Substitutions in a nanobody against a bacterial HPt domain-containing protein

The target is a bacterial HPt domain-containing protein, with this sequence: MLTIEKLRAYGADVDEGLARCMNMEDFYIGLVRKALADNKLPLLEKQIGEGDFDAAFETAHSLKGMYANLSLSPLTKPVTEITDLLRSKAEADYSLLMEEAKKQFDILCNL

The starting binder is a nanobody, numbered sequentially along its chain: QVQLVETGGGLVQPGGSLRLSCTASGFTFRDAAMRWVRQAPGKGLEWLSGILPGDGSTTYADSVKGRFTISRDNAKNTLYLQMNSLQPDDTAVYFCAAVFDTFGEPGEPFQLMAYWGQGTQVTVSS

A model of the two together, with the target as the first chain:
Amino acid sequence: MLTIEKLRAYGADVDEGLARCMNMEDFYIGLVRKALADNKLPLLEKQIGEGDFDAAFETAHSLKGMYANLSLSPLTKPVTEITDLLRSKAEADYSLLMEEAKKQFDILCNL
Amino acid sequence: QVQLVETGGGLVQPGGSLRLSCTASGFTFRDAAMRWVRQAPGKGLEWLSGILPGDGSTTYADSVKGRFTISRDNAKNTLYLQMNSLQPDDTAVYFCAAVFDTFGEPGEPFQLMAYWGQGTQVTVSS
Repeated sequence: MLTIEKLRAYGADVDEGLARCMNMEDFYIGLVRKALADNKLPLLEKQIGEGDFDAAFETAHSLKGMYANLSLSPLTKPVTEITDLLRSKAEADYSLLMEEAKKQFDILCNL
Repeated sequence: QVQLVETGGGLVQPGGSLRLSCTASGFTFRDAAMRWVRQAPGKGLEWLSGILPGDGSTTYADSVKGRFTISRDNAKNTLYLQMNSLQPDDTAVYFCAAVFDTFGEPGEPFQLMAYWGQGTQVTVSS
């Protein structure tokens, strides 16, 4: 069962996330569960692999905003880096960043 | 523009009851999580009760559990707090508050926003 204490141990800034939710723990946890259930990292990976970098940027930017607003810092970090690279159209090994993002997502899902 | 307006406060004797209302406008009320919060003279904020959108699950602080009941009427965009068995230490300004998110809205970036009312005074005194 997902709890504030598990999210804190994971590395989420739960004080910040709760403050945005007016300290409503169940509401904040509910949003985190919704974010995890709506897993768009496979879509992002597919878009990058197909070379559809404009769509990939929109997907990554949306995920970055959501994860940042929920203060899921370990997941937000690789997604932010992907977003920044896509924004500048940089050549990069997106596979390594995608692997880190998927790893952090899987850790969250198994809390 | 978002507005939350509390009404129903006043002076009541110990053991009495009051029903507070909070009328909302400027956002989709049925999608918001709502809270009642109070501030007694010289004290910090005390979170009293909350009600989630959707299934309407409720929570209560131990200090009011069994005496206060939160409810909502989505057709009237109104949040309620029924307060029974009032005691002098329930004297406070009572605020309603809302948190709203855009999760799942097509074409909308995720947003998480909080809104507050102006408060209504409740005084429990002989």

Every structure and every change in binding described here is computed, and none has been measured.

Would F103P, in the binder's CDR3 loop, help or hurt the interaction with the target?

Result: It is predicted to hurt, so the starting design remains the incumbent, the best so far. F103 rests against the target's K34, A35, D38 and M66, whereas the proline variant has no reliably predicted pose. Proline both removes the aromatic ring and restricts the backbone, and this variant alone cannot separate those effects.

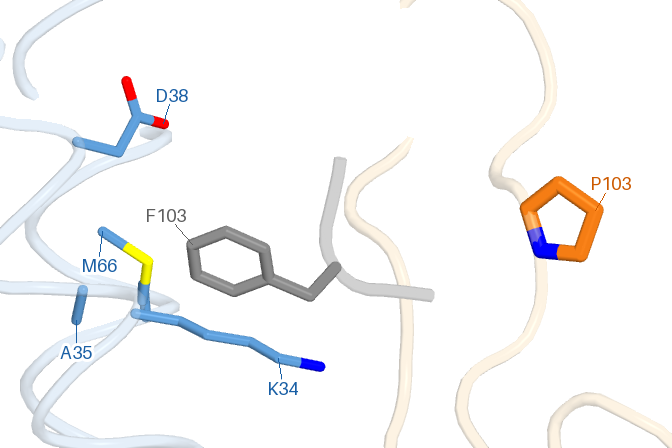
F103P laid onto the incumbent's pose, with the old side chain in gray, the new one in orange and target residues K34, A35, D38 and M66 in blue. Dashes in these pictures mark polar contacts in a single prediction; a bond that most other predictions lack is treated as absent in the text.

True or false: with F100W in CDR3, the binder no longer binds the target as well as the incumbent?

Result: False; it is predicted to bind better, and F100W is carried forward. Phenylalanine has no consistent contact with the target, and tryptophan only grazes the target's F27. Meanwhile the binder's L112 trades its contact with target L31 for one with F27. The benefit may come from how the loop settles, since so light a touch explains little.

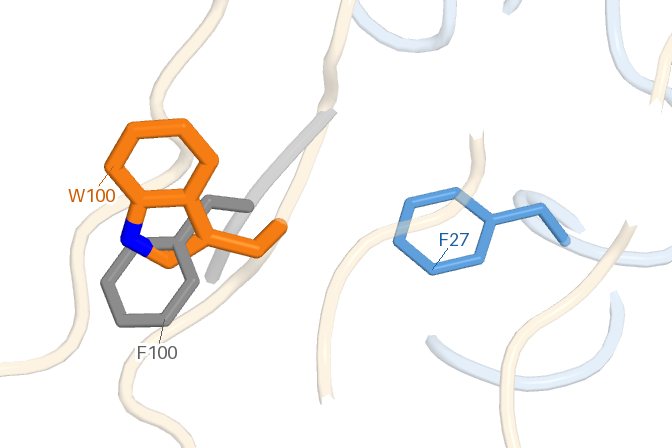
F100W beside the target's F27.

Does F103W improve binding, or is it a liability?

Result: Neither; it is predicted to be neutral, and the incumbent keeps F103. Tryptophan meets the same target residues as phenylalanine, namely K34, A35, D38 and M66, while the binder's L112 shifts from target F27 back to L31. There appears to be room for a larger ring here, but no reward for it.

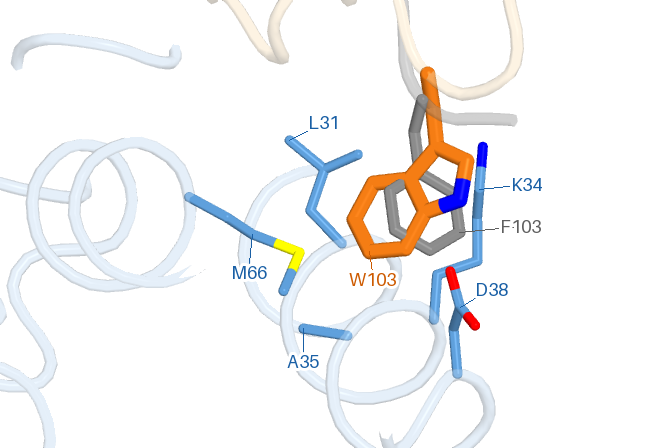
F103W with target residues L31, K34, A35, D38 and M66.

What outcome would you predict for complex formation with A98R, near the start of CDR3?

Result: Complex formation is predicted to be strongly disfavoured. The binder's A98 only brushes the target's M22, yet with arginine there the binder cannot be placed with confidence. A long, charged side chain may simply not fit where a methyl group sits.

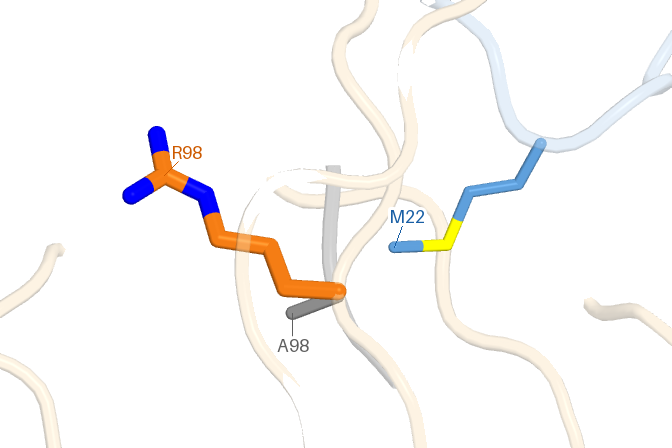
A98R overlaid on the incumbent's pose, with the target's M22.

What does A98Y do to the interaction with the target?

Result: It loosens the predicted interaction greatly. Alanine's faint contact with target M22 again gives way to an uncertain pose. Tyrosine is uncharged, so charge cannot be the whole explanation at this position. What it shares with arginine is bulk, which suggests a shortage of space.

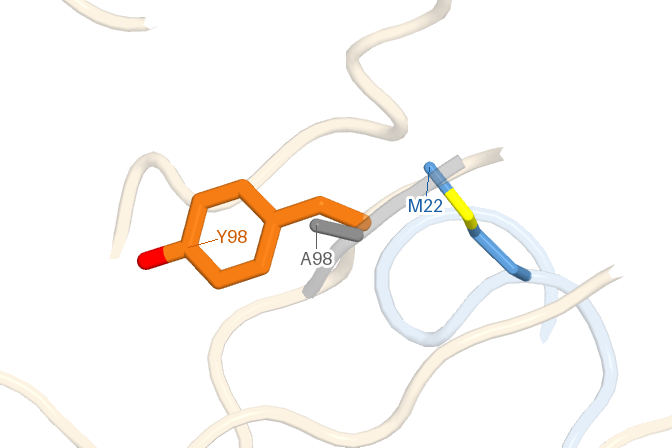
A98Y overlaid on the incumbent's pose, with the target's M22.

Would L112G, further along CDR3, help or hurt the interaction?

Result: It is predicted to hurt badly. In the incumbent, L112 lies against the target's R20 and F27, and with glycine no dependable arrangement of the complex emerges. Leucine offers a nonpolar surface suited to an aromatic ring and to the hydrocarbon stretch of an arginine. Glycine takes that surface away and makes the backbone more flexible, and either could be costly.

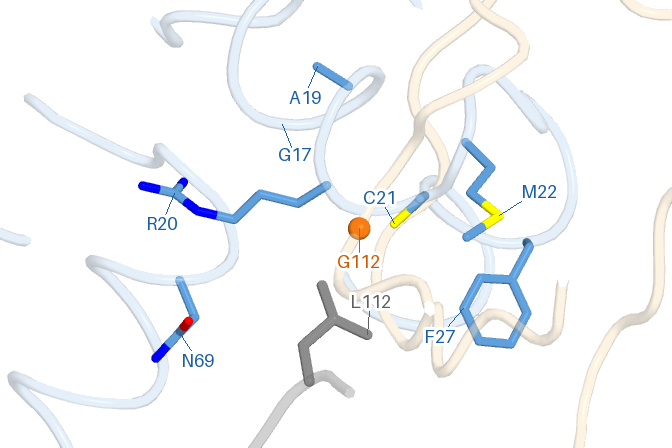
L112G laid onto the incumbent's pose, with target residues including R20, C21, M22, F27 and N69.

True or false: with M113K in CDR3, the binder holds the target less well than the incumbent does?

Result: False; binding is predicted to improve, and M113K joins F100W in the incumbent. Neither methionine nor lysine makes a lasting contact with the target, so the contacts do not explain the gain. Swapping a nonpolar side chain for a charged one can matter even without a direct partner.

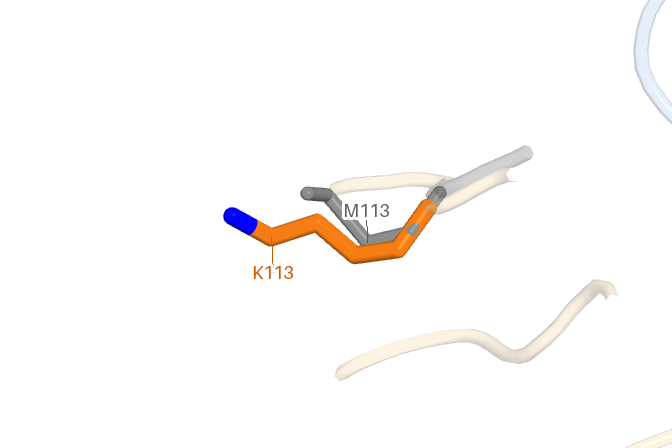
M113K, with no target residue near enough to be drawn.

Does A98L improve binding, or is it a liability?

Result: It is a severe liability in the prediction. Where alanine lightly touches target M22, leucine leaves the binder without a trustworthy pose. Charged, aromatic and aliphatic replacements have now all fared badly, so the likeliest reading is that position 98 needs to be small, perhaps to let the base of CDR3 keep its shape.

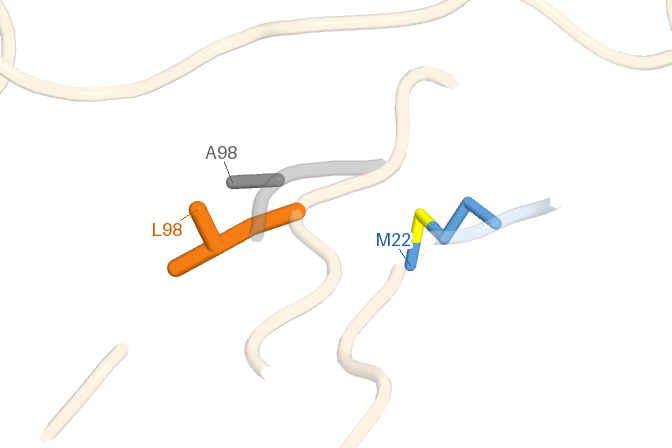
A98L superimposed on the incumbent's pose, with the target's M22.

How would you expect D101R, in CDR3, to affect complex formation?

Result: Complex formation is predicted to be heavily disfavoured. The binder's D101 sits against target L31, while arginine brings a positive charge close to the target's K34, which is also positive. The binder's F103 loses its contacts with target K34, A35 and D38. Binder P53 gains contact with target F27, and binder L112 gains a backbone hydrogen bond to target N69, but these do not compensate. Repulsion between like charges plausibly displaces this part of the loop.

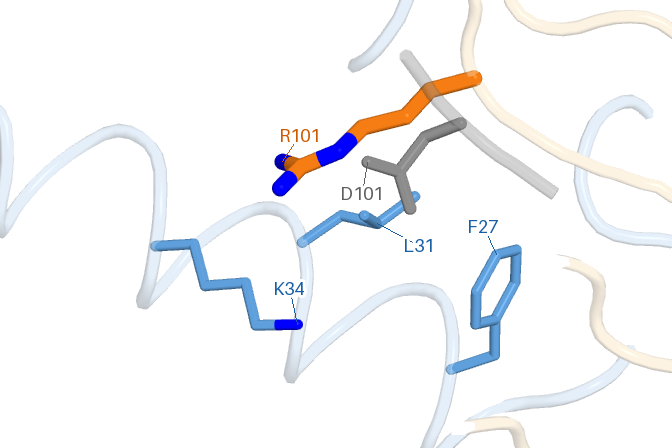
D101R with target residues F27, L31 and K34.

What does L112G do to the interaction now that the incumbent carries M113K?

Result: It again loosens the modelled interaction greatly. Leucine in this incumbent lies against the target's R20 and L31, and without it the binder's placement becomes uncertain. The same outcome in two backgrounds strengthens the inference that the interface depends on a side chain here.

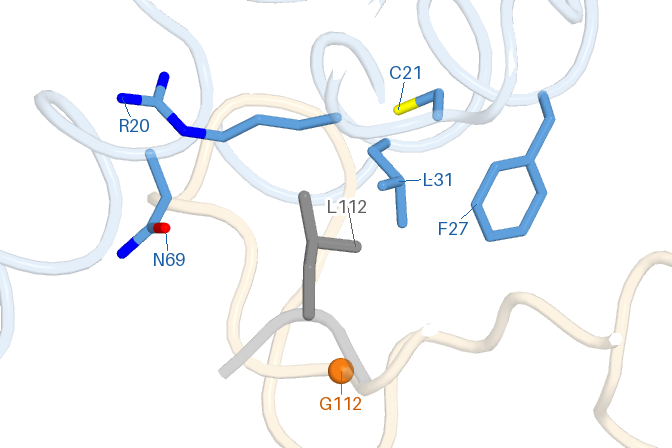
L112G laid onto the incumbent's pose, with target residues R20, C21, F27, L31 and N69.

Would Y115F, at the end of CDR3, help or hurt the interaction?

Result: Neither, really; predicted binding is about the same, and Y115 stays. Both rings make only glancing contact with the target's M22. The substitution removes just a hydroxyl group, which seems to contribute little to this interface.

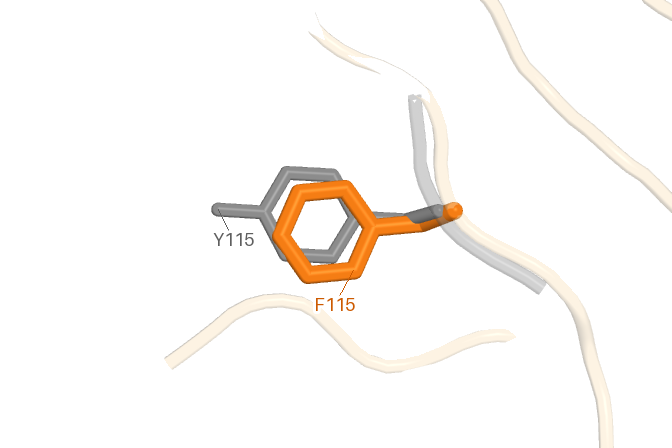
Y115F, with no target residue close enough to be shown.

True or false: with L112I, the binder no longer binds as well as the incumbent?

Result: False; it is predicted to bind far better, and L112I is carried forward with F100W and M113K. Isoleucine keeps leucine's contacts with the target's R20 and L31 and adds one with C21, all in helical parts of the target. The two side chains are equal in size and both hydrophobic, but isoleucine branches closer to the backbone. The gain therefore probably reflects shape, with that branch fitting the target surface more snugly.

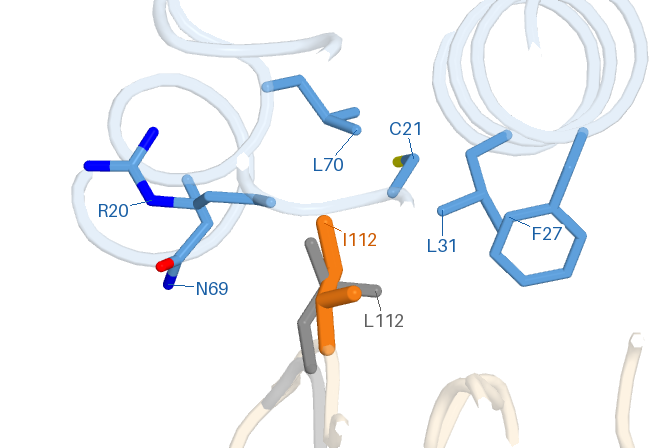
L112I among target residues R20, C21, F27, L31, N69 and L70.

Does A33R, in CDR1, improve binding, or is it a liability?

Result: It is predicted to be a liability. Arginine still touches the target's M24 and F27, as alanine does, but the surroundings change. The binder's R35 loses its hydrogen bond to the backbone of target M22, binder W47 leaves that same methionine, and binder V99 leaves target C21. New contacts form from the binder's D101, F110 and A114 to the target's F27, L31 and M22, respectively. The longer side chain seems to shift the binder, exchanging a good grip around the target's M22 loop for less useful contacts.

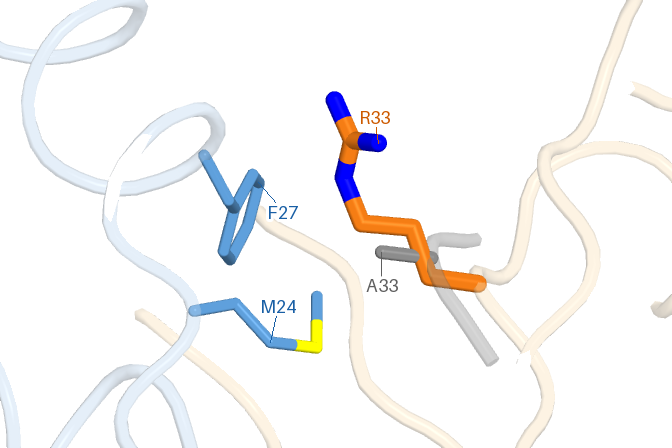
A33R with the target's M24 and F27.

What outcome would you predict for complex formation with I112E?

Result: Complex formation is predicted to be strongly disfavoured. The binder's I112 nestles against target R20, C21 and L31, while the glutamate variant yields no convincing pose. Glutamate could in principle pair with the arginine, but it would also put a charge against cysteine and leucine. The cost of stripping water from that charge probably outweighs any attraction.

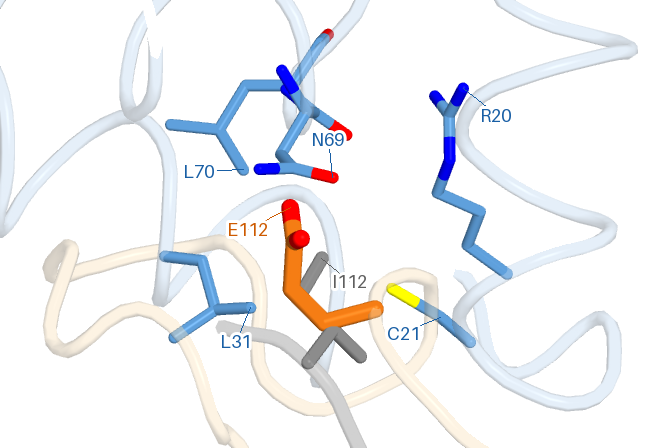
I112E overlaid on the incumbent's pose, with target residues R20, C21, L31, N69 and L70.

What does F103R do to the interaction with the target?

Result: Nothing notable; the interaction is predicted to hold, and the incumbent keeps F103. Phenylalanine lies against the target's K34, A35 and M66, whereas arginine finds no stable partner, so those contacts appear dispensable. With tryptophan and arginine both tolerated, the earlier cost of proline more likely comes from its constraint on the backbone than from the missing ring.

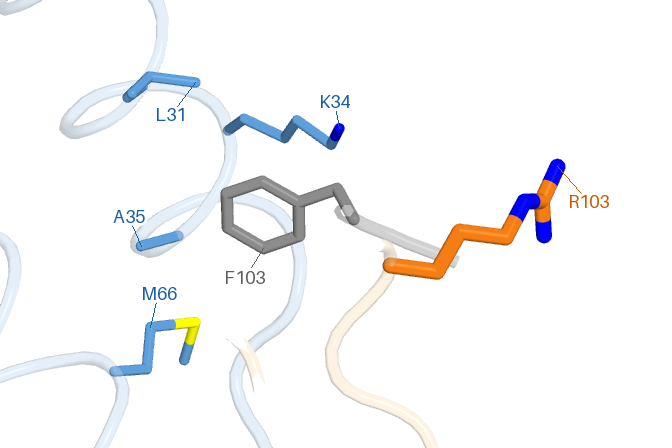
F103R with target residues L31, K34, A35 and M66.

Would I51L, in CDR2, help or hurt the interaction?

Result: Neither; computed binding is about level, and I51 is retained. Isoleucine just skims the target's M24, and leucine has no persistent contact. The choice between these isomers matters greatly at binder position 112 but hardly at all here, presumably because position 51 is at the margin of the interface.

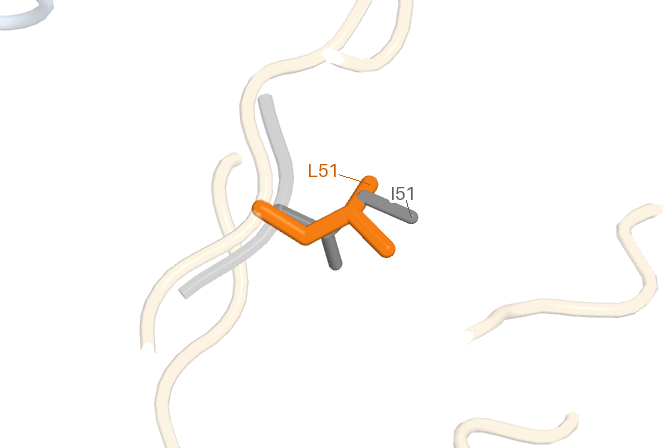
I51L, with no target residue near enough to appear.

True or false: with W100L, the binder falls short of the incumbent in binding the target?

Result: False; it is predicted to bind about as well, and W100 stays. Leucine, like tryptophan, only grazes target F27. The binder's F110 gains contact with target L31, while a salt bridge present in the incumbent, between binder D101 and target K34, is lost. Position 100 apparently does not require a large ring in this background, and the contacts leave tryptophan's earlier advantage over phenylalanine unexplained.

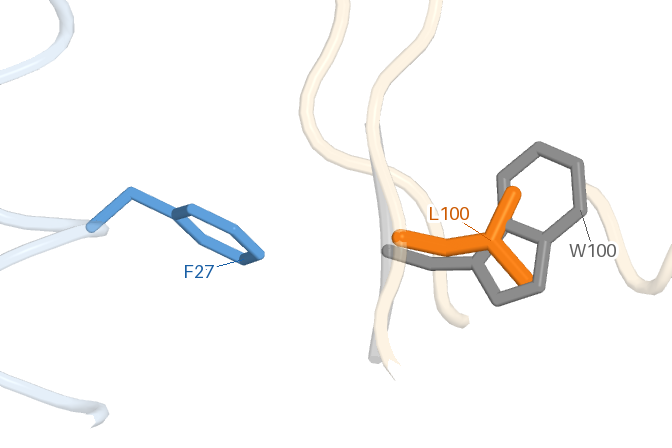
W100L beside the target's F27.

Does A97V, at the base of CDR3, improve binding, or is it a liability?

Result: Neither; the prediction is neutral, and A97 is kept. Both side chains rest on the target's M22, and in the variant the binder's A114 reaches that methionine too. A little extra nonpolar bulk seems to fit, though the added contact brings no clear advantage.

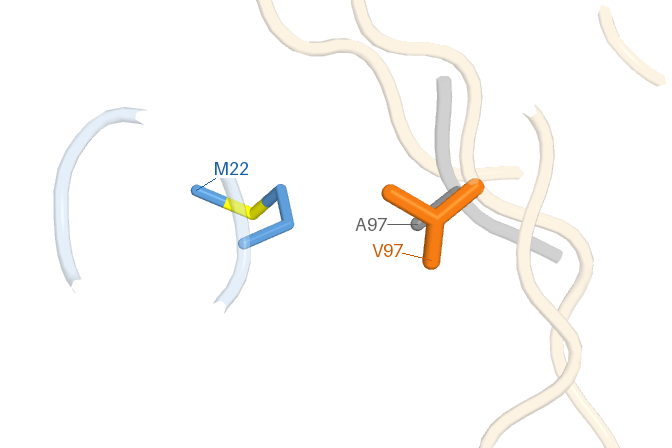
A97V beside the target's M22.

How would you expect I112T to affect complex formation?

Result: Complex formation is predicted to be sharply disfavoured. Isoleucine's fit against target R20, C21 and L31 gives way to a complex that cannot be modelled with confidence. Threonine branches at the same point, but it is smaller and carries a polar hydroxyl. Branching alone therefore seems insufficient without enough hydrophobic surface.

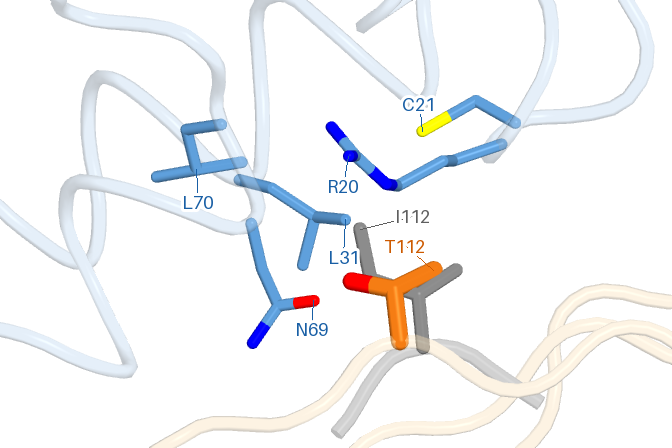
I112T superimposed on the incumbent's pose, with target residues R20, C21, L31, N69 and L70.

The best design of the series is F100W+L112I+M113K, which has a confidently modelled interface and is predicted to bind far better than the start: QVQLVETGGGLVQPGGSLRLSCTASGFTFRDAAMRWVRQAPGKGLEWLSGILPGDGSTTYADSVKGRFTISRDNAKNTLYLQMNSLQPDDTAVYFCAAVWDTFGEPGEPFQIKAYWGQGTQVTVSS

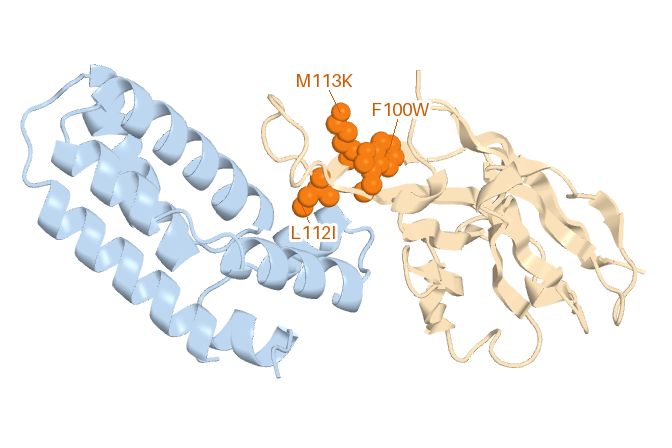
The whole final complex, with the target in pale blue, the binder in pale orange and the side chains of F100W+L112I+M113K as orange spheres.

What, then, does this target want from a binder? The predictions favour a closely fitted, largely nonpolar surface, supplied mostly by CDR3. The clearest preference is at binder position 112, against the target's R20, C21 and L31. Isoleucine does much better there than leucine, while glycine, glutamate and threonine are all heavily penalized.

The target's M22 loop and neighbouring F27 form the other centre of the modelled interface. The binder's W47, A97, V99 and W116 gather around that methionine, and its R35 hydrogen-bonds to the methionine's backbone. Binder A33, L52 and V99 cover target F27, and elsewhere binder F110 meets target M66, N69 and L70. Of these binder positions only 33 and 97 are varied, so the roles of the others rest on modelled contacts alone. The predictions favour small side chains near the loop: alanine at 33 and 98, and alanine or valine at 97.

At binder position 101, near the target's K34, they favour aspartate over arginine, and avoiding a like charge seems to matter more than keeping the salt bridge. They also favour tryptophan or leucine at 100 and lysine at 113, for reasons the contacts do not reveal. Positions 51 and 115 accept conservative substitutions, and 103 accepts phenylalanine, tryptophan or arginine. For the best predicted binding, avoid bulk at 98, arginine at 33 or 101, proline at 103, and a tiny, polar or charged residue at 112.